# Antibody Fv substitutions against an N4 Gp49/Sf6 gene 66 family protein

The target is a phage protein of the N4 Gp49/phage Sf6 gene 66 family, from Alphaproteobacteria.

Target sequence: MDSLKLGDAAAAAVSKTDNRVTLDSMIAKVEATEYLWPDVMPHMTICVIRLKNGFSLVGKSAPADPENFDLDLGQKFAFEDAVRQMWPLEGYALRERMAGEA

Starting Fv, with the heavy chain (HC) and light chain (LC) each numbered sequentially: VH: QVQLVQSGAEVKKPGASVKVSCKAFGYTFTDSAIHWVRQAPGQGLEWVGWIRPEYGVTKYAQKFQGRVTMTRDTSISTAYMELSRLRSDDTAVYYCARLPLSLKEGDNIVWGQGTMVTVSS VL: DIQMTQSPSSVSASVGDRVTIACRASQDIINYLNWYQQRPGKAPQLLIYAASNLQSGVPSRFSGSGSGTDFTLTINSLQPEDFATYYCQQGRQLPVTFGGGTKLEIK

In silico complex, binder last:
């Protein structure tokens, strides 16, 4: 169970309105995803995401021991690291929209 | 036992689309990417793209960008590849494969049986 | 992209012979290299993973060696069932890429 999914489920369980940033809503805004493995850190996975509005975020992941490198987990963790950064930005944008509707 | 089972052979005309399915068994479908690889008759293996099923993140080879769409349905552990605007040189066997490229185990490397797609006028 | 160059493209050999197949990567892939056997009409089947590890159920006459950019598959004492096409594949980064294949034919 991922920390992103756990956080989203916890927020859903206590919600009294539909005014929240969901994990699904953040994933839906991801337009493009690229992965990089730098030569200086060959066991590090870097994930760049571009959002539909043109904004971009970078996530990363690396095992402490290079022998524990896993291509699938590196991609998963780096992508989730990038998406996690969307939460406070989307929360701010939601408050701005709610304030405008008042 | 880890297994990938693909849909049956397809015969299509130029300009049509084909959608191939790949059902996963014996592992948690969302834990690893599904790669799509094709092989034209008498030719080598050519990577088409992959999908990470958990969030539906995809990447396609540049050659196929704009013509291929990879999707999944996590409720039935199934990945799909749709190729549109088919041409005769798209005639190939299309494989799905789980290629977890870790240093530790080969048992997690699994290929589907392949789906022959024939494009003819 | 990491390009994989495989040689030779074909080999004619007799039962009992020893065959070597080479695979070269365009950049360092450490040991993230797999070898597959493909029989006509069948999906590729894994022989060797991580350059040198023999997959379960694969006969010990198959072996792999190398690291970095230069890798070798060796088949000692060829058997009739070994006549197939062999591919190397790197898994260091995306996209995964394959060698051009080596067709092993009976002499």
């Amino acid at each position: 169970m991922d920390s992103l999914k756990l956080g989203d489920a916890a927020a859903a369980a206590v919600s009294k309105t539909d005014n929240r940033v969901t994990l699904d809503s953040m994933i839906a805004k991801v337009e493009a995803t690229e992965y990089l493995w730098p030569d200086v850190m060959p066991h590090m996975t870097i994930c760049v995401i571009r959002l539909k509005n043109g904004f971009s975020l970078v996530g990363k992941s690396a095992p402490a021991d290079p022998e524990n490198f896993d291509l699938d987990l590196g991609q998963k963790f780096a992508f989730e690291d990038a998406v996690r950064q969307m939460w406070p930005l989307e929360g701010y944008a939601l408050r701005e929209r709610m304030a405008g509707e008042a | 036992q880890v297994q990938l089972v693909q849909s049956g052979a397809e015969v299509k005309k130029p300009g049509a689309s084909v959608k191939v399915s790949c059902k996963a068994f014996g592992y948690t479908f969302t834990d690893s990417a599904i790669h799509w690889v094709r092989q034209a008759p008498g030719q080598g293996l050519e990577w088409v793209g992959w999908i990470r099923p958990e969030y539906g993140v995809t990447k396609y080879a540049q050659k196929f960008q704009g013509r291929v769409t990879m999707t999944r349905d996590t409720s039935i552990s199934t990945a799909y590849m749709e190729l549109s605007r088919l041409r005769s040189d798209d005639t190939a066997v299309y494989y799905c494969a789980r290629l977890p490229l870790s240093l530790k185990e080969g048992d997690n490397i699994v290929w589907g049986q392949g789906t022959m797609v024939t494009v003819s006028s | 992209d990491i390009q994989m160059t495989q040689s030779p493209s074909s080999v004619s050999a007799s039962v009992g012979d020893r065959v070597t197949i080479a695979c070269r990567a365009s950049q360092d892939i450490i040991n993230y290299l797999n070898w597959y056997q493909q029989r006509p009409g069948k999906a590729p089947q894994l022989l060797i993973y991580a350059a040198s590890n023999l997959q379960s159920g694969v006969p010990s006459r198959f072996s792999g060696s190398g690291s970095g950019t230069d890798f070798t598959l060796t088949i000692n004492s060829l058997q009739p069932e070994d006549f197939a096409t062999y591919y190397c594949q790197q898994g260091r980064q995306l996209p995964v890429t394959f060698g051009g294949g080596t067709k092993l034919e009976i002499k």

All structures and binding outcomes here are computed predictions, not measurements.

## Round 1: HC A33R + HC P100A

The HC A33R + HC P100A variant is predicted to associate less readily than the starting Fv, which remains the working design. Originally, HC A33 in CDR-H1 hydrogen-bonds through its backbone to target D72, which HC P100 in CDR-H3 grazes. The variant cannot be placed reliably. Arginine may crowd this spot, or losing proline may loosen the loop.

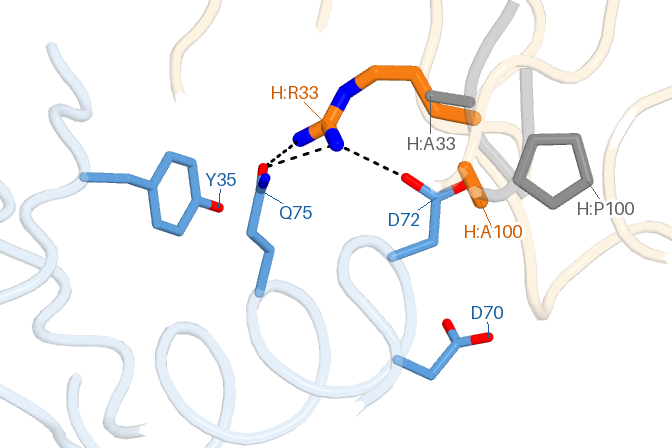
HC A33R + HC P100A, with old side chains gray, new ones orange, and target Y35, D70, D72 and Q75 blue. Only one of the repeated predictions is pictured each time, with dashes for its possible hydrogen bonds; the discussion ignores those that don't recur across predictions.

## Round 2: LC Y32M + LC G91F

Introduced into the working design, LC Y32M + LC G91F produces a predicted gain in binding. LC M32 in CDR-L1 keeps tyrosine's contact with target F69 and adds H43. In CDR-L3, glycine only skimmed target L71, whereas LC F91 rests against target F69. HC L101 and HC L103 also gain backbone hydrogen bonds to target L71 and F69, respectively, though HC Y55 loses its bond to target E80. Fuller hydrophobic packing plausibly steadies this target loop, and both substitutions carry forward.

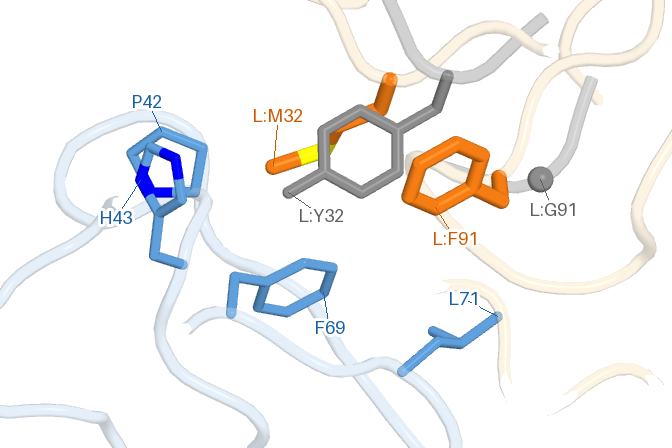
LC Y32M + LC G91F with target P42, H43, F69 and L71.

## Round 3: HC Y55M + LC Q93L

The modelled effect of HC Y55M + LC Q93L is a large reduction in binding against the working design. HC Y55 in CDR-H2 had hydrogen-bonded to target D2 and covered K5, I27 and F79, while LC Q93 lay against target W37. No dependable pose emerges to show which change hurts, and both are dropped.

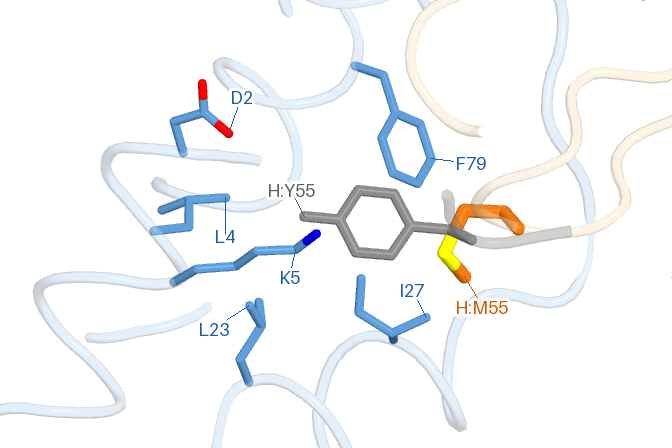
HC Y55M with target D2, K5, I27 and F79.

## Round 4: HC R52K + HC L103H

With HC R52K + HC L103H, the Fv is expected to associate far less readily than the working design, which stands. HC R52 in CDR-H2 had formed a salt bridge to target D72, hydrogen-bonded to its backbone and leaned on K76. HC L103 in CDR-H3 covered target E67 and F69. Conserving the charge does not protect this pair, and the pose is too uncertain to say why.

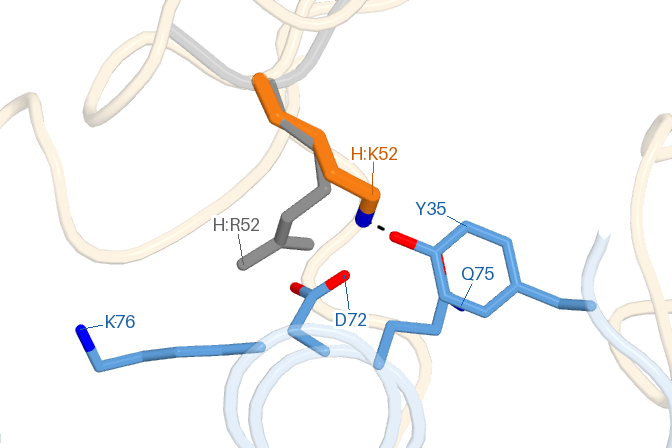
HC R52K with target Y35, D72, Q75 and K76.

## Round 5: HC K104I + LC Q93S

Adding HC K104I + LC Q93S to the working design produces a computed loss in binding, so neither stays. Lysine in CDR-H3 hydrogen-bonded to target N68 and packed against it, while isoleucine, with no polar tip, only brushes E67 and N68. LC S93 still meets target W37. The lost polar contact is a plausible cause, though it is not isolated.

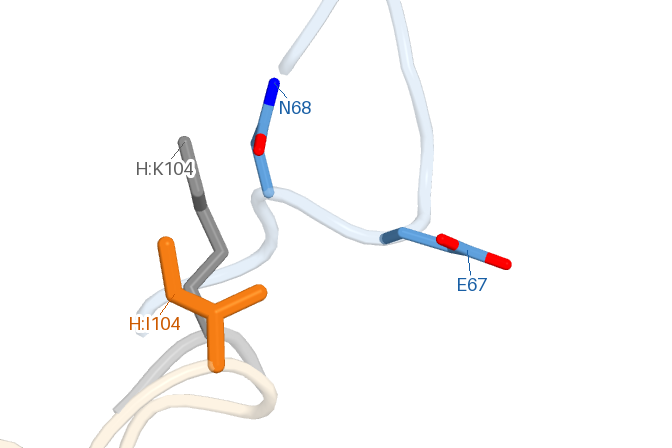
HC K104I with target E67 and N68.

## Round 6: HC A33R + HC V57S

Judged against the working design, HC A33R + HC V57S brings a large reduction in predicted binding and is discarded. HC A33 had bonded to target D72, and HC V57 in CDR-H2 sat against target T33 and F79. The variant has no trustworthy pose, but serine may give up useful nonpolar packing on top of any crowding by arginine.

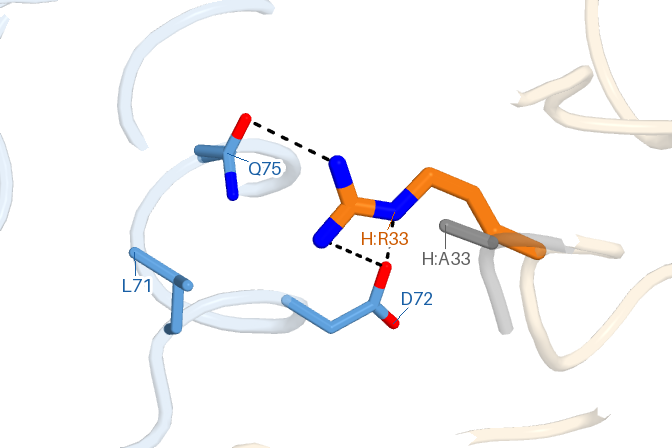
HC A33R with target L71, D72 and Q75.

## Round 7: HC V57L + LC R92N

The HC V57L + LC R92N variant is predicted to associate about as readily as the working design and is not adopted. HC L57 keeps target F79 but loses T33. LC N92 gives up arginine's salt bridge to target D39 and most of its contact with P42. New packing between LC L94 and target Q75 may compensate, or that bridge may be worth little.

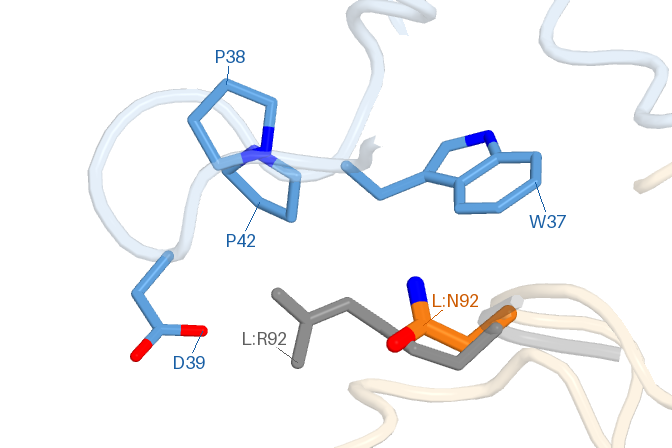
LC R92N with target W37, P38, D39 and P42.

## Round 8: HC R52K + HC L103W

Putting HC R52K + HC L103W into the working design produces a large modelled loss in binding, and neither is kept. No reliable arrangement replaces the old contacts of HC R52 with target D72 and K76, or of HC L103 with target E67 and F69. Both lysine variants fare badly, but both also change HC L103, so the blame cannot be divided.

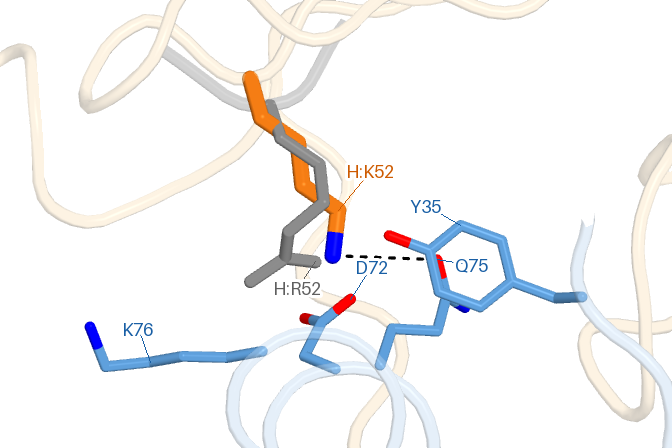
HC R52K beside target Y35, D72, Q75 and K76.

## Round 9: HC V57Y + HC K104I

The expected effect of HC V57Y + HC K104I is a steep reduction in binding, leaving the working design unchanged. The pose is unresolved. Tyrosine may be too large for valine's place against target T33 and F79, and isoleucine cannot reproduce a lysine side chain's hydrogen bonding near target N68.

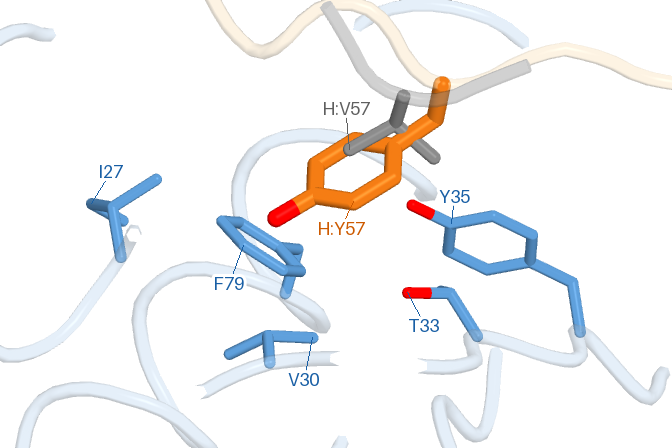
HC V57Y with target I27, V30, T33, Y35 and F79.

## Round 10: HC Y55S + LC V96H

Carrying HC Y55S + LC V96H, the Fv is computed to associate less readily than the working design, so the pair is dropped. Of tyrosine's contacts with target D2, K5, I27 and F79, serine retains only F79. LC H96 in CDR-L3, like valine, hardly reaches target L71. Reduced coverage probably outweighs a new salt bridge from HC D31 to target K76.

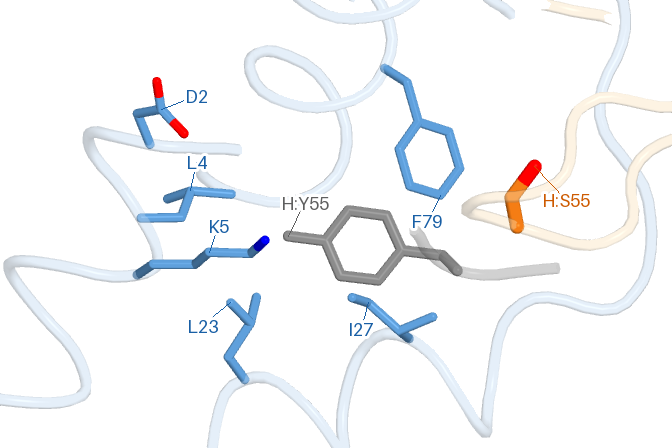
HC Y55S with target D2, K5, I27 and F79.

## Round 11: HC L103W + LC I30Q

In the working design, HC L103W + LC I30Q produces a predicted loss in binding and is set aside. Tryptophan hydrogen-bonds to the backbone of target E67 but loses leucine's packing and backbone bond with F69. LC F91 also comes off target F69, while LC Q30 keeps isoleucine's contact with target P42. The bulky indole may disturb the fit around this loop.

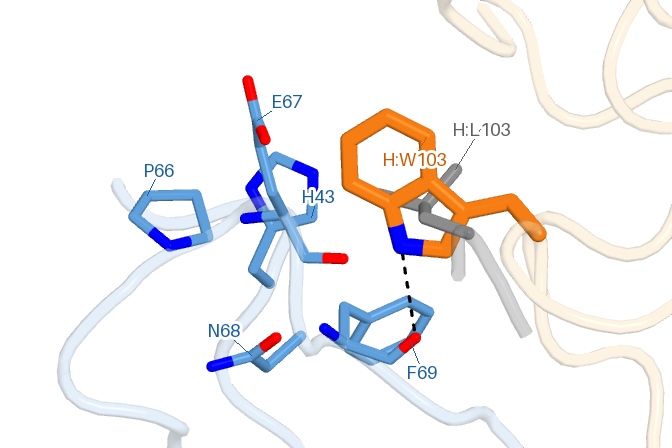
HC L103W with target H43, P66, E67, N68 and F69.

## Round 12: HC Y55P + HC S102N

For HC Y55P + HC S102N, the modelled effect is a large reduction in binding, and the working design stands. No convincing pose is found. Proline probably cannot span target K5, I27 and F79 as tyrosine does, and it may distort CDR-H2. Asparagine could also upset the contact between HC S102 and target D70.

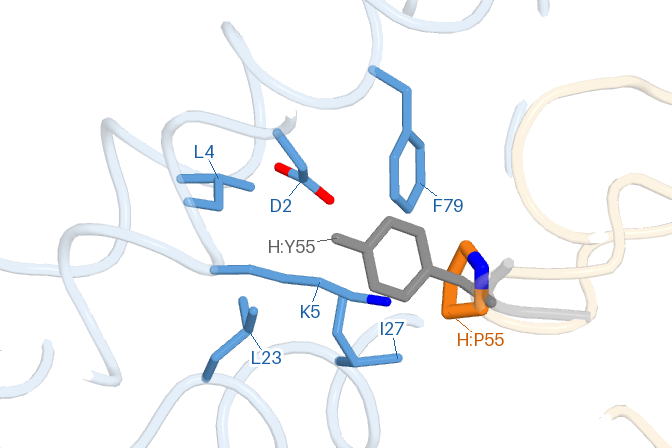
HC Y55P laid onto the earlier design's pose, with target D2, K5, I27 and F79.

## Round 13: HC R52I + HC Y55Q

The HC R52I + HC Y55Q variant is expected to associate about as readily as the working design and is not carried forward. HC I52 still touches target K76 but loses arginine's bonds to D72, which gains a hydrogen bond from HC H35. HC Q55 reaches target I27, K76 and F79 and hydrogen-bonds to E80. In this combination, neither the arginine nor the aromatic ring appears essential.

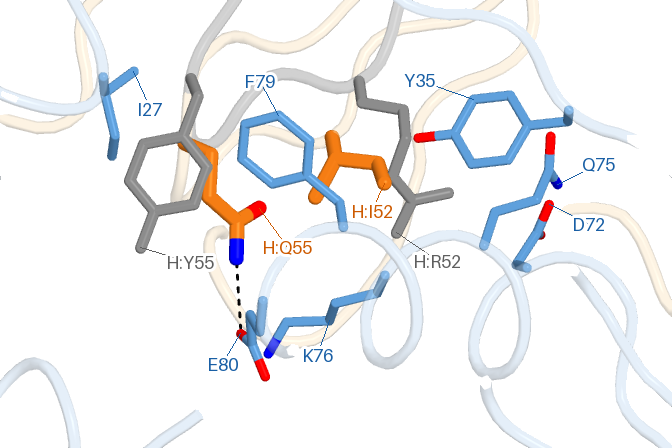
HC R52I + HC Y55Q with target I27, D72, K76, F79 and E80.

## Round 14: HC S32H + LC Q93M

Introducing HC S32H + LC Q93M produces a computed gain in binding, and both join the working design. The local contacts do not explain it: serine in CDR-H1 grazed target D72, histidine has no stable partner, and methionine lies against target W37 as glutamine did. A nonpolar side chain may suit that indole better. Elsewhere, target D72 trades its HC R52 salt bridge and HC A33 hydrogen bond for a bond to HC H35, while HC Y55 reaches target L23 and LC L94 reaches target Q75.

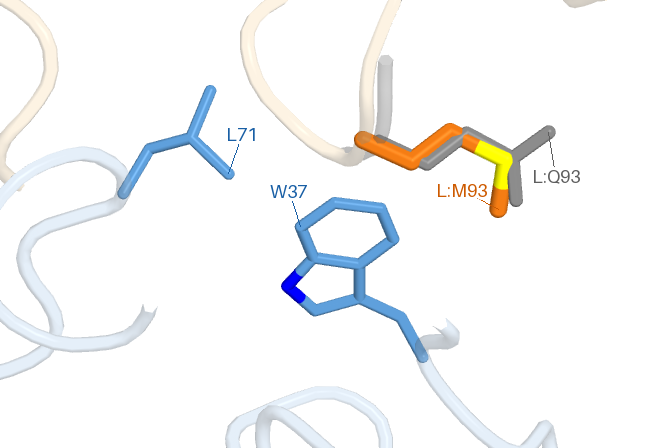
LC Q93M with target W37 and L71.

## Round 15: HC E54W + HC L101Y

The predicted effect of HC E54W + HC L101Y is a large reduction in binding against the working design, so neither stays. HC E54 in CDR-H2 formed salt bridges with target K5 and K76, whereas tryptophan merely rests on K76. HC Y101 preserves leucine's packing and backbone bond with target L71. The missing charge pairs are the likelier cause, although the bond from HC H35 to target D72 also disappears.

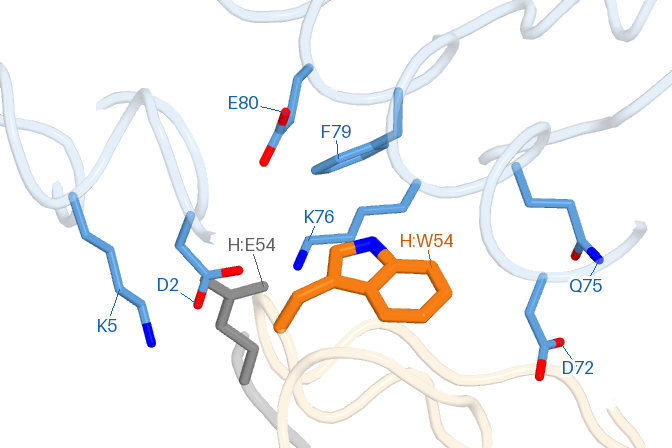
HC E54W with target D2, K5, K76 and E80.

## Round 16: HC R52E + LC M32Y

With HC R52E + LC M32Y, the Fv is modelled to associate far more readily than the working design, and both substitutions are kept. By now HC R52 only packs against target K76, a like charge. Glutamate keeps that packing and adds a salt bridge, while HC T30 gains a backbone hydrogen bond to the same lysine. LC Y32 retains target F69 but gives up H43, and HC L103 loses its backbone bond to target F69. Better charge matching is the natural reading, though the two changes are not separated.

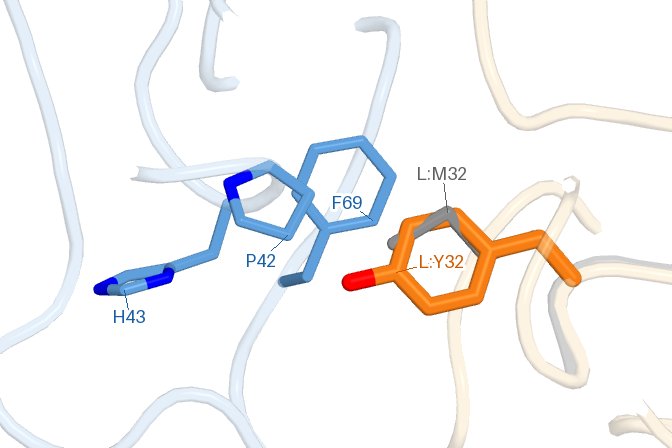
LC M32Y with target P42, H43 and F69.

## Round 17: LC Y32M + LC M93G

Introduced into the working design, LC Y32M + LC M93G produces essentially no net change in predicted binding and is not adopted. LC M32 regains target H43, and HC L103 recovers its packing and backbone bond with target F69. Glycine, however, loses most of methionine's contact with target W37. These changes may cancel, or each may matter little.

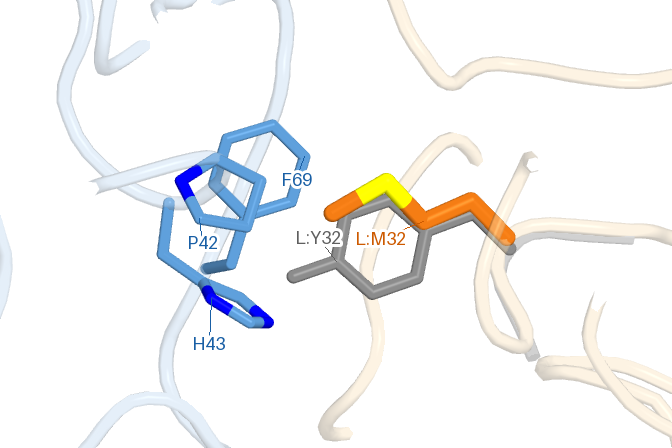
LC Y32M with target P42, H43 and F69.

## The top-ranked design and what the target wants

The best design comes from round 16 and is predicted to bind far better than the starting Fv. It carries HC S32H + HC R52E + LC G91F + LC Q93M, with LC Y32 restored.

Final sequence: VH: QVQLVQSGAEVKKPGASVKVSCKAFGYTFTDHAIHWVRQAPGQGLEWVGWIEPEYGVTKYAQKFQGRVTMTRDTSISTAYMELSRLRSDDTAVYYCARLPLSLKEGDNIVWGQGTMVTVSS VL: DIQMTQSPSSVSASVGDRVTIACRASQDIINYLNWYQQRPGKAPQLLIYAASNLQSGVPSRFSGSGSGTDFTLTINSLQPEDFATYYCQQFRMLPVTFGGGTKLEIK

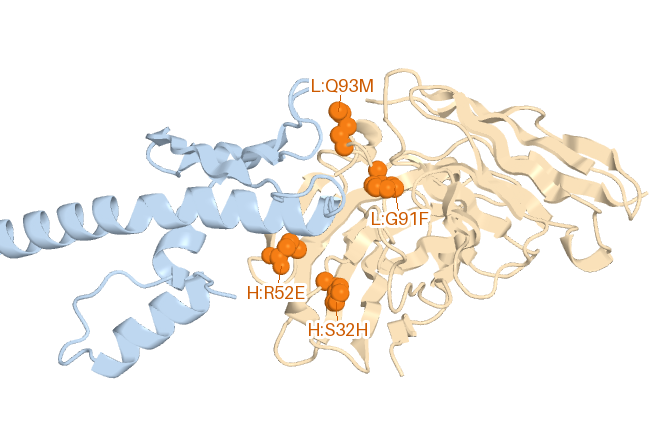
The whole final complex, with the target pale blue, the binder pale orange and side chains that differ from the start as orange spheres.

The predictions favor an acidic CDR-H2 facing the target's helical lysines, with HC E52 pairing with target K76 and HC E54 with target K5 and K76. Beside them, HC position 55 seems to need reach and a polar tip to cover target I27 and F79 while hydrogen-bonding nearby. Tyrosine serves, and glutamine is tolerated alongside HC R52I. HC position 57 does best with a modest aliphatic residue, valine or leucine, against target F79.

Along the target's loops, the predictions favor hydrophobic packing: LC F91 and LC Y32 (or methionine) on target F69, and LC M93 and LC L94 on target W37. CDR-H3 adds a backbone bond from HC L101 to target L71, and the best variants retain HC L103 and HC K104. Target D72 can do without a salt bridge, taking hydrogen bonds from HC H35 and HC W50 beside the small HC A33.

The predictions disfavor bulky replacements for HC A33, HC V57 and HC L103, loss of the HC E54 charge, and methionine, serine or proline in place of HC Y55. Variants with HC R52K or HC K104I also consistently rank lower. Every round changes two residues, so these preferences for individual positions remain inferences.